# Side-chain swaps in a minibinder against a PadR-family transcriptional regulator

The binder covered a patch of a PadR-family transcriptional regulator where helices presented a largely nonpolar surface, bordered by a strand and a loop bearing positively charged side chains. The starting design, a minibinder of 94 residues, met this surface with its third and fourth helices and the loop preceding the third.

Target sequence: MNRNPQLPLTETVYYILLALIEPAHGYVIMSRVEAMSDGAVRLAPGTLYGALENLVKQRLIVRVESPDPRRKVYVITQEGYATLAQDAERMSHMVRIFEQTRGGAQHS

Starting binder sequence: MTRKEFLKEFKEIIKEAKKLAKKSKYSEETKKRLLKALSLLEKIVAKEPIPKLSKEKMDDLMSFMVEFYSDEFSKDEDALLDILDEAKKKRAKQ

All structures and outcomes described here came from computation, and none was measured in the laboratory. In each trial a script made one or more swaps in the parent, meaning the best design up to that point.

## Trial 1: E48I

Binder Glu48, in the loop before helix 3, rested against target Pro45 and was swapped for isoleucine. Predicted affinity fell sharply. The variant could not be placed reliably on the target, so no contacts were available to explain the loss. The loop may have been poorly suited to a branched, nonpolar side chain here.

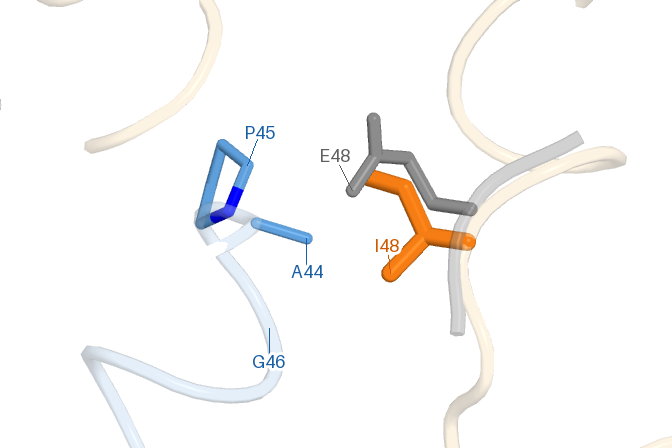
E48I laid onto the parent's pose near target Ala44, Pro45 and Gly46, with the old side chain gray, the new one orange and target residues blue. Only one of the repeated predictions is pictured each time, with dashes for its possible hydrogen bonds; the text counts only contacts that most of the models share.

## Trial 2: S63V

Valine replaced binder Ser63, a helix 3 residue that only grazed target Lys72. Predicted affinity fell, and the binding mode became uncertain. Valine has no hydroxyl to offer a nearby lysine and is bulkier close to the backbone, either of which could have contributed.

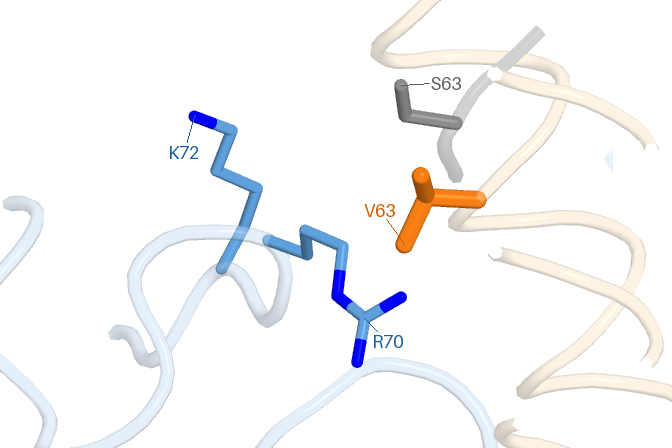
S63V beside target Arg70 and Lys72.

## Trial 3: K57V+F64I

Both swaps lay in binder helix 3. Lys57 had formed a salt bridge with target Glu53, while Phe64 had nestled among target Gly26, Pro45, Leu48, Tyr49, Leu52 and Lys72. The pair brought a large fall in predicted affinity, and no dependable complex emerged. Removing the charge, the aromatic ring or both could have been responsible.

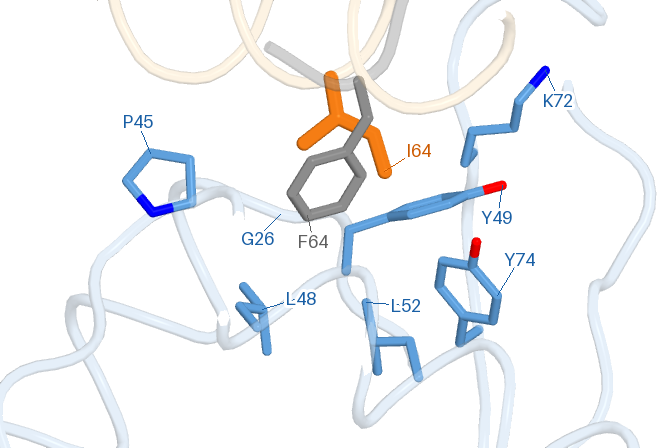
F64I among target Gly26, Pro45, Leu48, Tyr49, Leu52, Lys72 and Tyr74.

## Trial 4: P51H

Pro51, in the binder loop, lay against target Gly46 and was changed to histidine. Predicted affinity fell steeply, leaving the binder's position unresolved. Proline restricts the backbone, so its replacement may have loosened the approach to helix 3, or the larger ring may have fitted poorly.

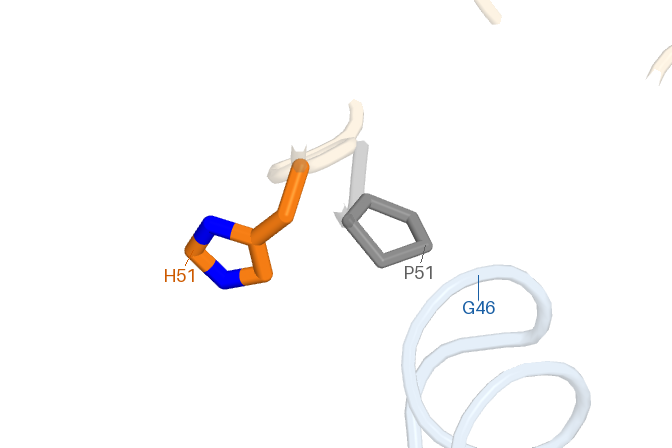
P51H overlaid on the parent's pose, next to target Gly46.

## Trial 5: L61P

Proline took the place of binder Leu61, which leaned on target Tyr49 from helix 3. A large fall in predicted affinity followed, with no trustworthy arrangement of the two chains. Proline lacks the amide hydrogen needed for helical hydrogen bonding and probably distorted this interface helix.

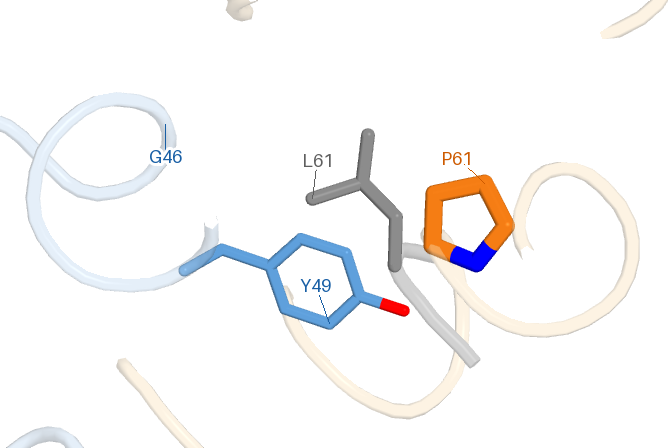
L61P near target Gly46 and Tyr49.

## Trial 6: L61I

The same binder Leu61, in contact with target Tyr49, was next swapped for isoleucine. Predicted affinity fell. Ile61 still touched Tyr49, and binder Lys57 and Met65 gained packing against target Glu53 and Pro45, respectively, so the contacts did not account for the decline. Isoleucine's weaker preference for helices was one possible cause. The starting design remained the parent.

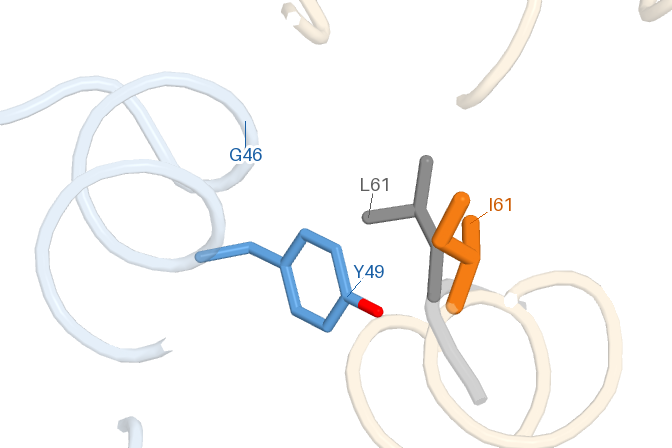
L61I facing target Gly46 and Tyr49.

## Trial 7: E77S

Binder Glu77, in helix 4, formed a salt bridge with target Arg71 and was shortened to serine. Predicted affinity rose, and the variant became the parent. Ser77 made only glancing contact with Arg71, which left the gain without a clear structural explanation. Exposed salt bridges often contribute little, and removing a charge may have eased repulsion within this acidic stretch of the binder.

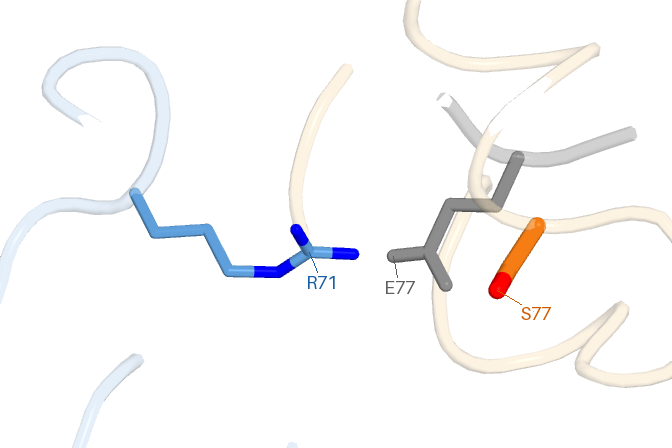
E77S beside target Arg71.

## Trial 8: I44K+L61Y

Binder Ile44, in helix 2, had no persistent contact with the target, whereas binder Leu61 lay against target Tyr49. With lysine and tyrosine in their places, predicted affinity rose, and both swaps were carried forward.

Lys44 stayed off the interface and Tyr61 kept the contact with Tyr49. Binder Ser63 gained a hydrogen bond to target Lys72, and binder Met65 and Glu67 settled against target Gly46 and Arg70, respectively. Meanwhile, binder loop residues Pro49, Pro51 and Leu53 let go of target Ala44, Gly46 and Tyr49. The larger ring may have shifted the interface toward helix 3, although neither swap was tested alone.

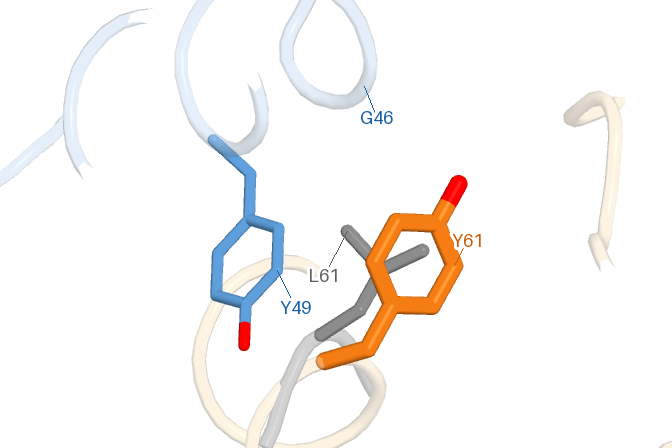
L61Y with target Gly46 and Tyr49.

## Trial 9: E48T+F64D

In the new parent, binder Glu48 brushed target Pro45 and Gly46, and binder Phe64 sat among target Gly26, Pro45, Leu48, Tyr49 and Leu52. Swapping them for threonine and aspartate made predicted affinity fall sharply.

Thr48 skimmed Gly46. Asp64 touched Tyr49 and formed a salt bridge with target Lys72, but left the rest of the pocket vacant. Binder Asp60 lost its salt bridge to target Arg63, and binder Ser63 its hydrogen bond to Lys72. New polar links from binder Glu67 and Asp85 to target His25 and Arg70 evidently did not compensate. Lost nonpolar packing was the likeliest cause, though E48T may have shared in it.

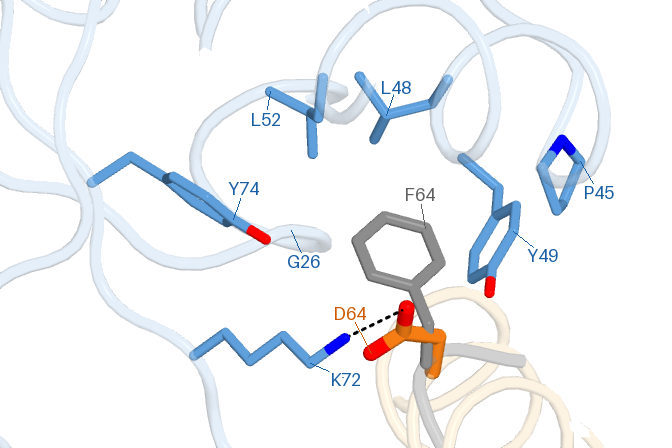
F64D amid target Gly26, Pro45, Leu48, Tyr49, Leu52, Lys72 and Tyr74.

## Trial 10: M65L

Leucine replaced binder Met65, which contacted target Pro45 and Gly46 from helix 3. The result was a rise in predicted affinity, and the swap joined the parent. Leu65 retained only the Pro45 contact, so added contacts were not the reason. Being less flexible than methionine, leucine may have covered the proline ring at a lower cost in side-chain freedom.

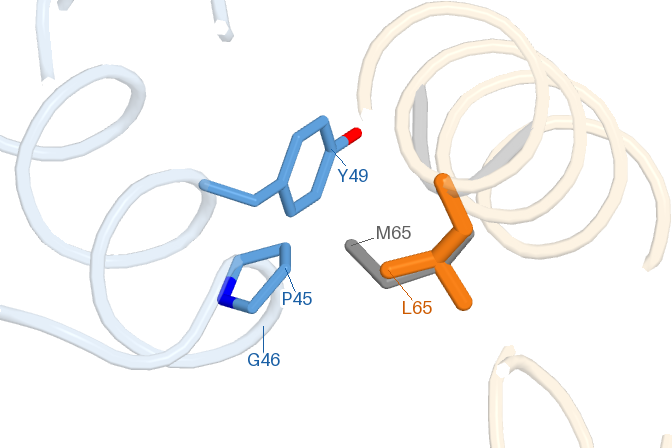
M65L near target Pro45, Gly46 and Tyr49.

## Trial 11: F68T

Binder Phe68, in helix 3, spanned target Gly26, Tyr27, Met30, Pro45 and Leu48 before its swap to threonine. Predicted affinity fell by a wide margin. Thr68 still reached Gly26, Met30 and Pro45, but not Tyr27 or Leu48. Binder Glu48, Glu67 and Asp71 also lost their respective packing against target Pro45, Arg70 and Arg71. A small polar side chain apparently could not fill the space the ring had occupied.

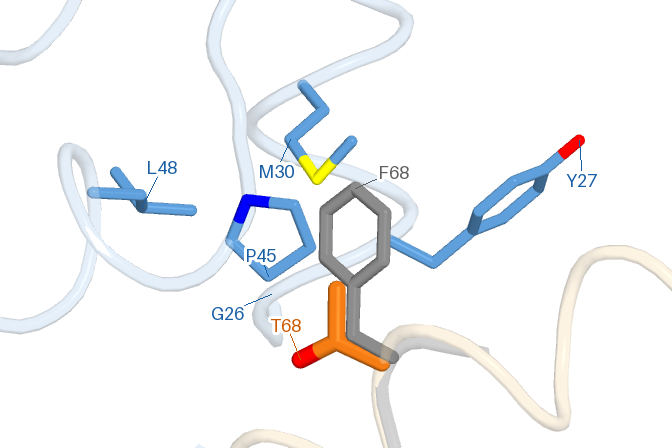
F68T among target Gly26, Tyr27, Met30, Pro45 and Leu48.

## Trial 12: M58S

Binder Met58 lay in helix 3 without any lasting target contact and was changed to serine. Predicted affinity was essentially unchanged, and the parent was kept. Ser58 did not engage the target either, suggesting that the interface depended little on this side chain.

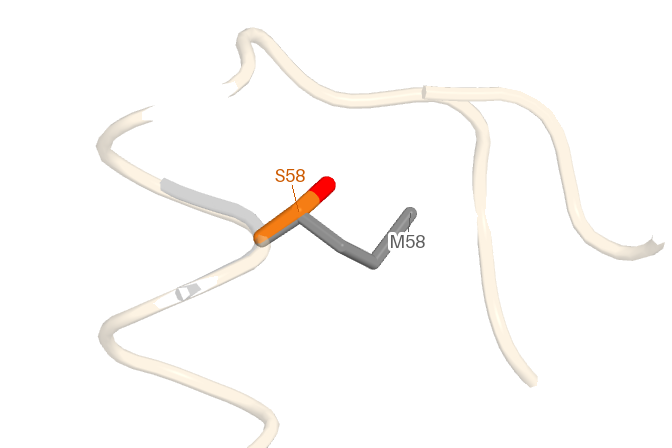
M58S, with no target residue near enough to be drawn.

## Trial 13: K57T

Threonine replaced binder Lys57, which paired with target Glu53 but also lay near the target's own Lys57. Predicted affinity held about level, and the swap was not adopted. Thr57 only brushed target Tyr49. The loss of an attraction may have been offset by relief from a repulsion, or both may have been weak.

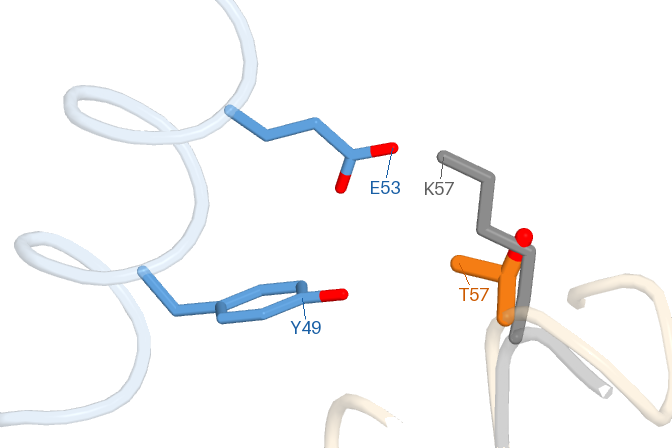
K57T near target Tyr49 and Glu53.

## Trial 14: L80I

Binder Leu80, a helix 4 residue with no consistent target contact, was swapped for isoleucine. Predicted affinity fell. Ile80 likewise stayed clear of the target, yet binder Ser63 and Glu67 lost their hydrogen bond and salt bridge, respectively, to target Lys72. Glu67 also traded packing against target Arg70 for a hydrogen bond to target His25, while binder Asp85 came against Arg70. Altered packing within the binder may have been transmitted to the interface.

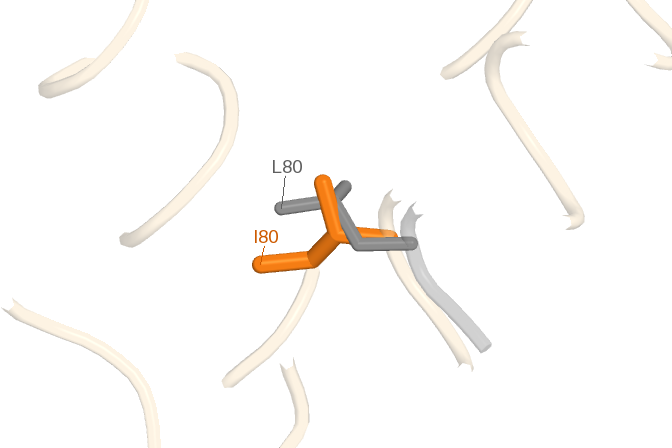
L80I, with no target residue within drawing range.

## Trial 15: E72Q

Binder Glu72, in helix 3, rested on target Tyr27 and was converted to glutamine. There was no appreciable change in predicted affinity, so the parent stood. Gln72 made the same contact, which suggested that the negative charge was dispensable when the shape was preserved.

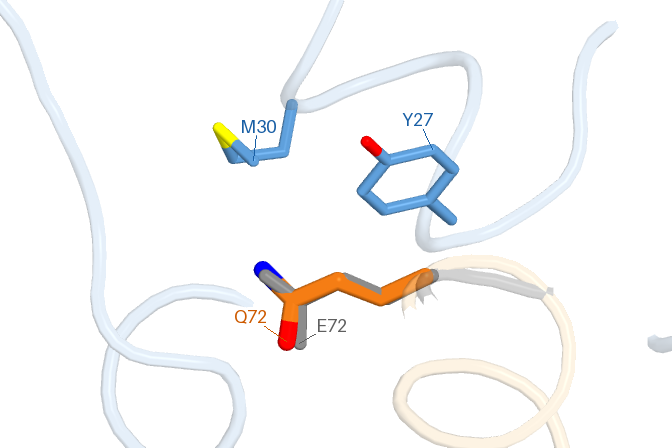
E72Q beside target Tyr27 and Met30.

## Trial 16: F68T+S70A

Threonine again replaced binder Phe68, which had covered target Gly26, Tyr27, Met30, Pro45 and Leu48. Alanine also replaced binder Ser70, a helix 3 residue with no stable partner on the target. Predicted affinity fell steeply.

Thr68 kept only Gly26 and Pro45, and Ala70 remained off the interface. Binder Glu67 gained packing against target Lys72, but binder Ser63 lost its hydrogen bond there, and binder Asp71 and Asp78 lost packing against target Arg71 and Arg70. Since F68T alone had caused a large fall, the missing ring was probably sufficient explanation.

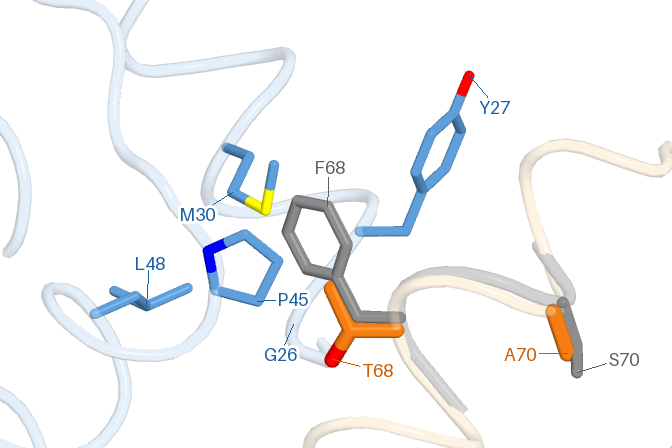
F68T+S70A with target Gly26, Tyr27, Met30, Pro45 and Leu48.

## Trial 17: D71Y

Binder Asp71, in helix 3, lay against target His25, Tyr27 and Arg71, with a hydrogen bond to the histidine and a salt bridge to the arginine. On its swap to tyrosine, predicted affinity fell sharply.

Tyr71 touched the same residues and hydrogen-bonded to Arg71, but both original polar links were gone. Binder Ser63 lost its hydrogen bond to target Lys72, and binder Glu67 lost its salt bridge there while shifting its packing from target Arg70 to His25. The site appeared to prefer a compact acid to a bulky neutral ring.

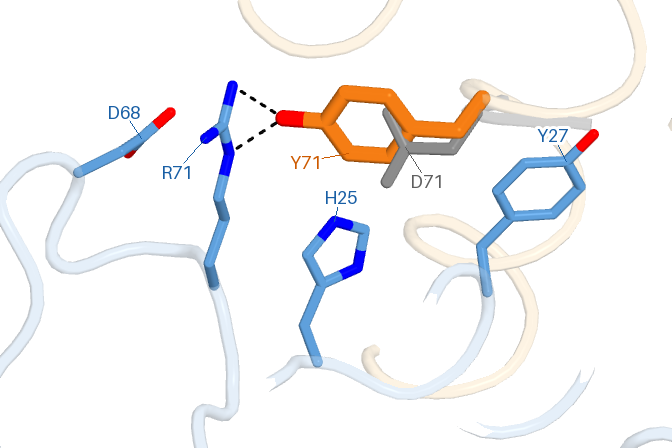
D71Y among target His25, Tyr27, Asp68 and Arg71.

## Trial 18: F64V

Binder Phe64, surrounded by target Gly26, Pro45, Leu48, Tyr49, Leu52 and Lys72, was swapped for valine. The fall in predicted affinity was large, and the variant had no well-defined placement. This single swap isolated position 64. In keeping with the paired trials that introduced isoleucine and aspartate, it suggested that the pocket needed the reach and flat face of the ring.

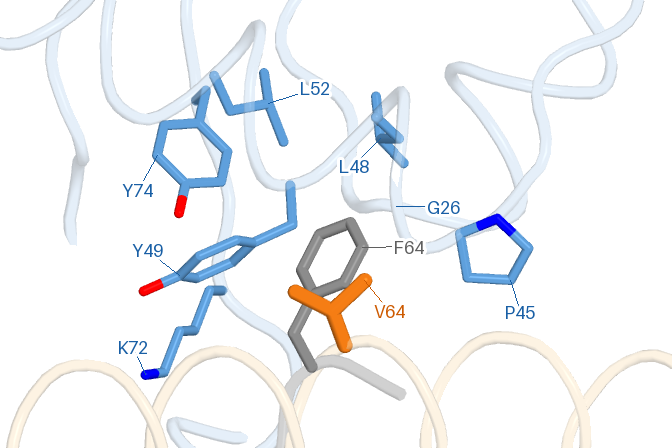
F64V with target Gly26, Pro45, Leu48, Tyr49, Leu52, Lys72 and Tyr74.

## Trial 19: Y61E

Glutamate replaced binder Tyr61, which lay across target Gly46 and Tyr49. Predicted affinity fell far below that of the parent. Glu61 held on to Tyr49 alone, and binder Glu48 and Phe64 both slipped off target Pro45. A charged, flexible side chain probably covered this uncharged surface poorly and unsettled the neighbouring packing.

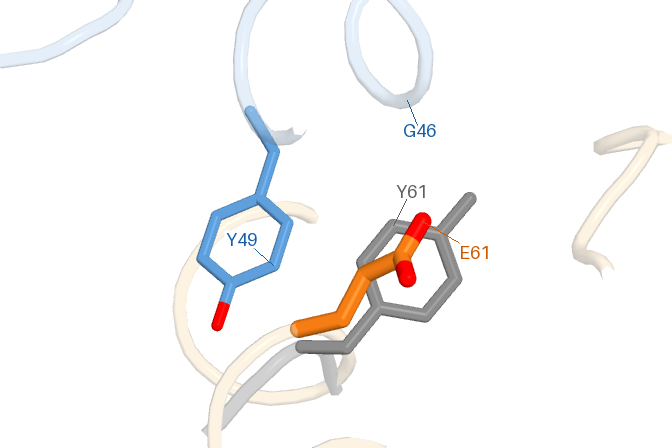
Y61E near target Gly46 and Tyr49.

## The final design: I44K+L61Y+M65L+E77S

The best design overall was the one made in trial 10, which combined the swaps kept from trials 7, 8 and 10. Its predicted affinity was far above that of the starting design, and its interface was modelled with confidence.

Final binder sequence: MTRKEFLKEFKEIIKEAKKLAKKSKYSEETKKRLLKALSLLEKKVAKEPIPKLSKEKMDDYMSFLVEFYSDEFSKDSDALLDILDEAKKKRAKQ

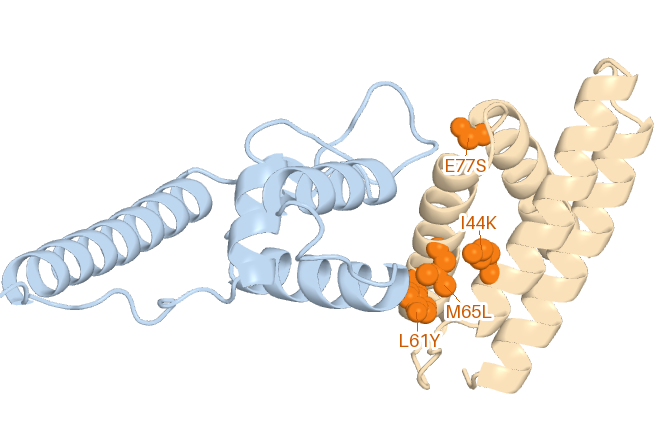
The whole final complex, with the target pale blue, the binder pale orange and the side chains that differ from the start as orange spheres.

## What the predictions favored against this target

The predictions favored a helix presenting large side chains to the target surface around Gly26, Pro45, Leu48 and Tyr49. Binder Phe64 and Phe68 formed the core, and every variant lacking either ring had much lower predicted affinity. Beside them, leucine was preferred to methionine at binder position 65. At position 61, tyrosine, introduced together with Lys44, gave the best result.

Around this core, the favored design met the target's basic rim with acidic and small polar residues. Binder Asp71 engaged target His25 and Arg71, and binder Ser63 and Ser77 hydrogen-bonded to target Lys72 and Arg71, respectively. Binder Asp60, Glu67, Asp78 and Asp82 added salt bridges but were never varied. Not every charge was needed, since neutral residues were tolerated at binder positions 57 and 72, and serine outperformed glutamate at 77.

Within the binder, the predictions argued against shrinking either phenylalanine, against proline, glutamate or isoleucine at 61, and against valine at 63 or tyrosine at 71. They also called for caution outside the core, where E48I and P51H in the loop and L80I in helix 4 each lowered predicted affinity although the original residues had little or no contact with the target.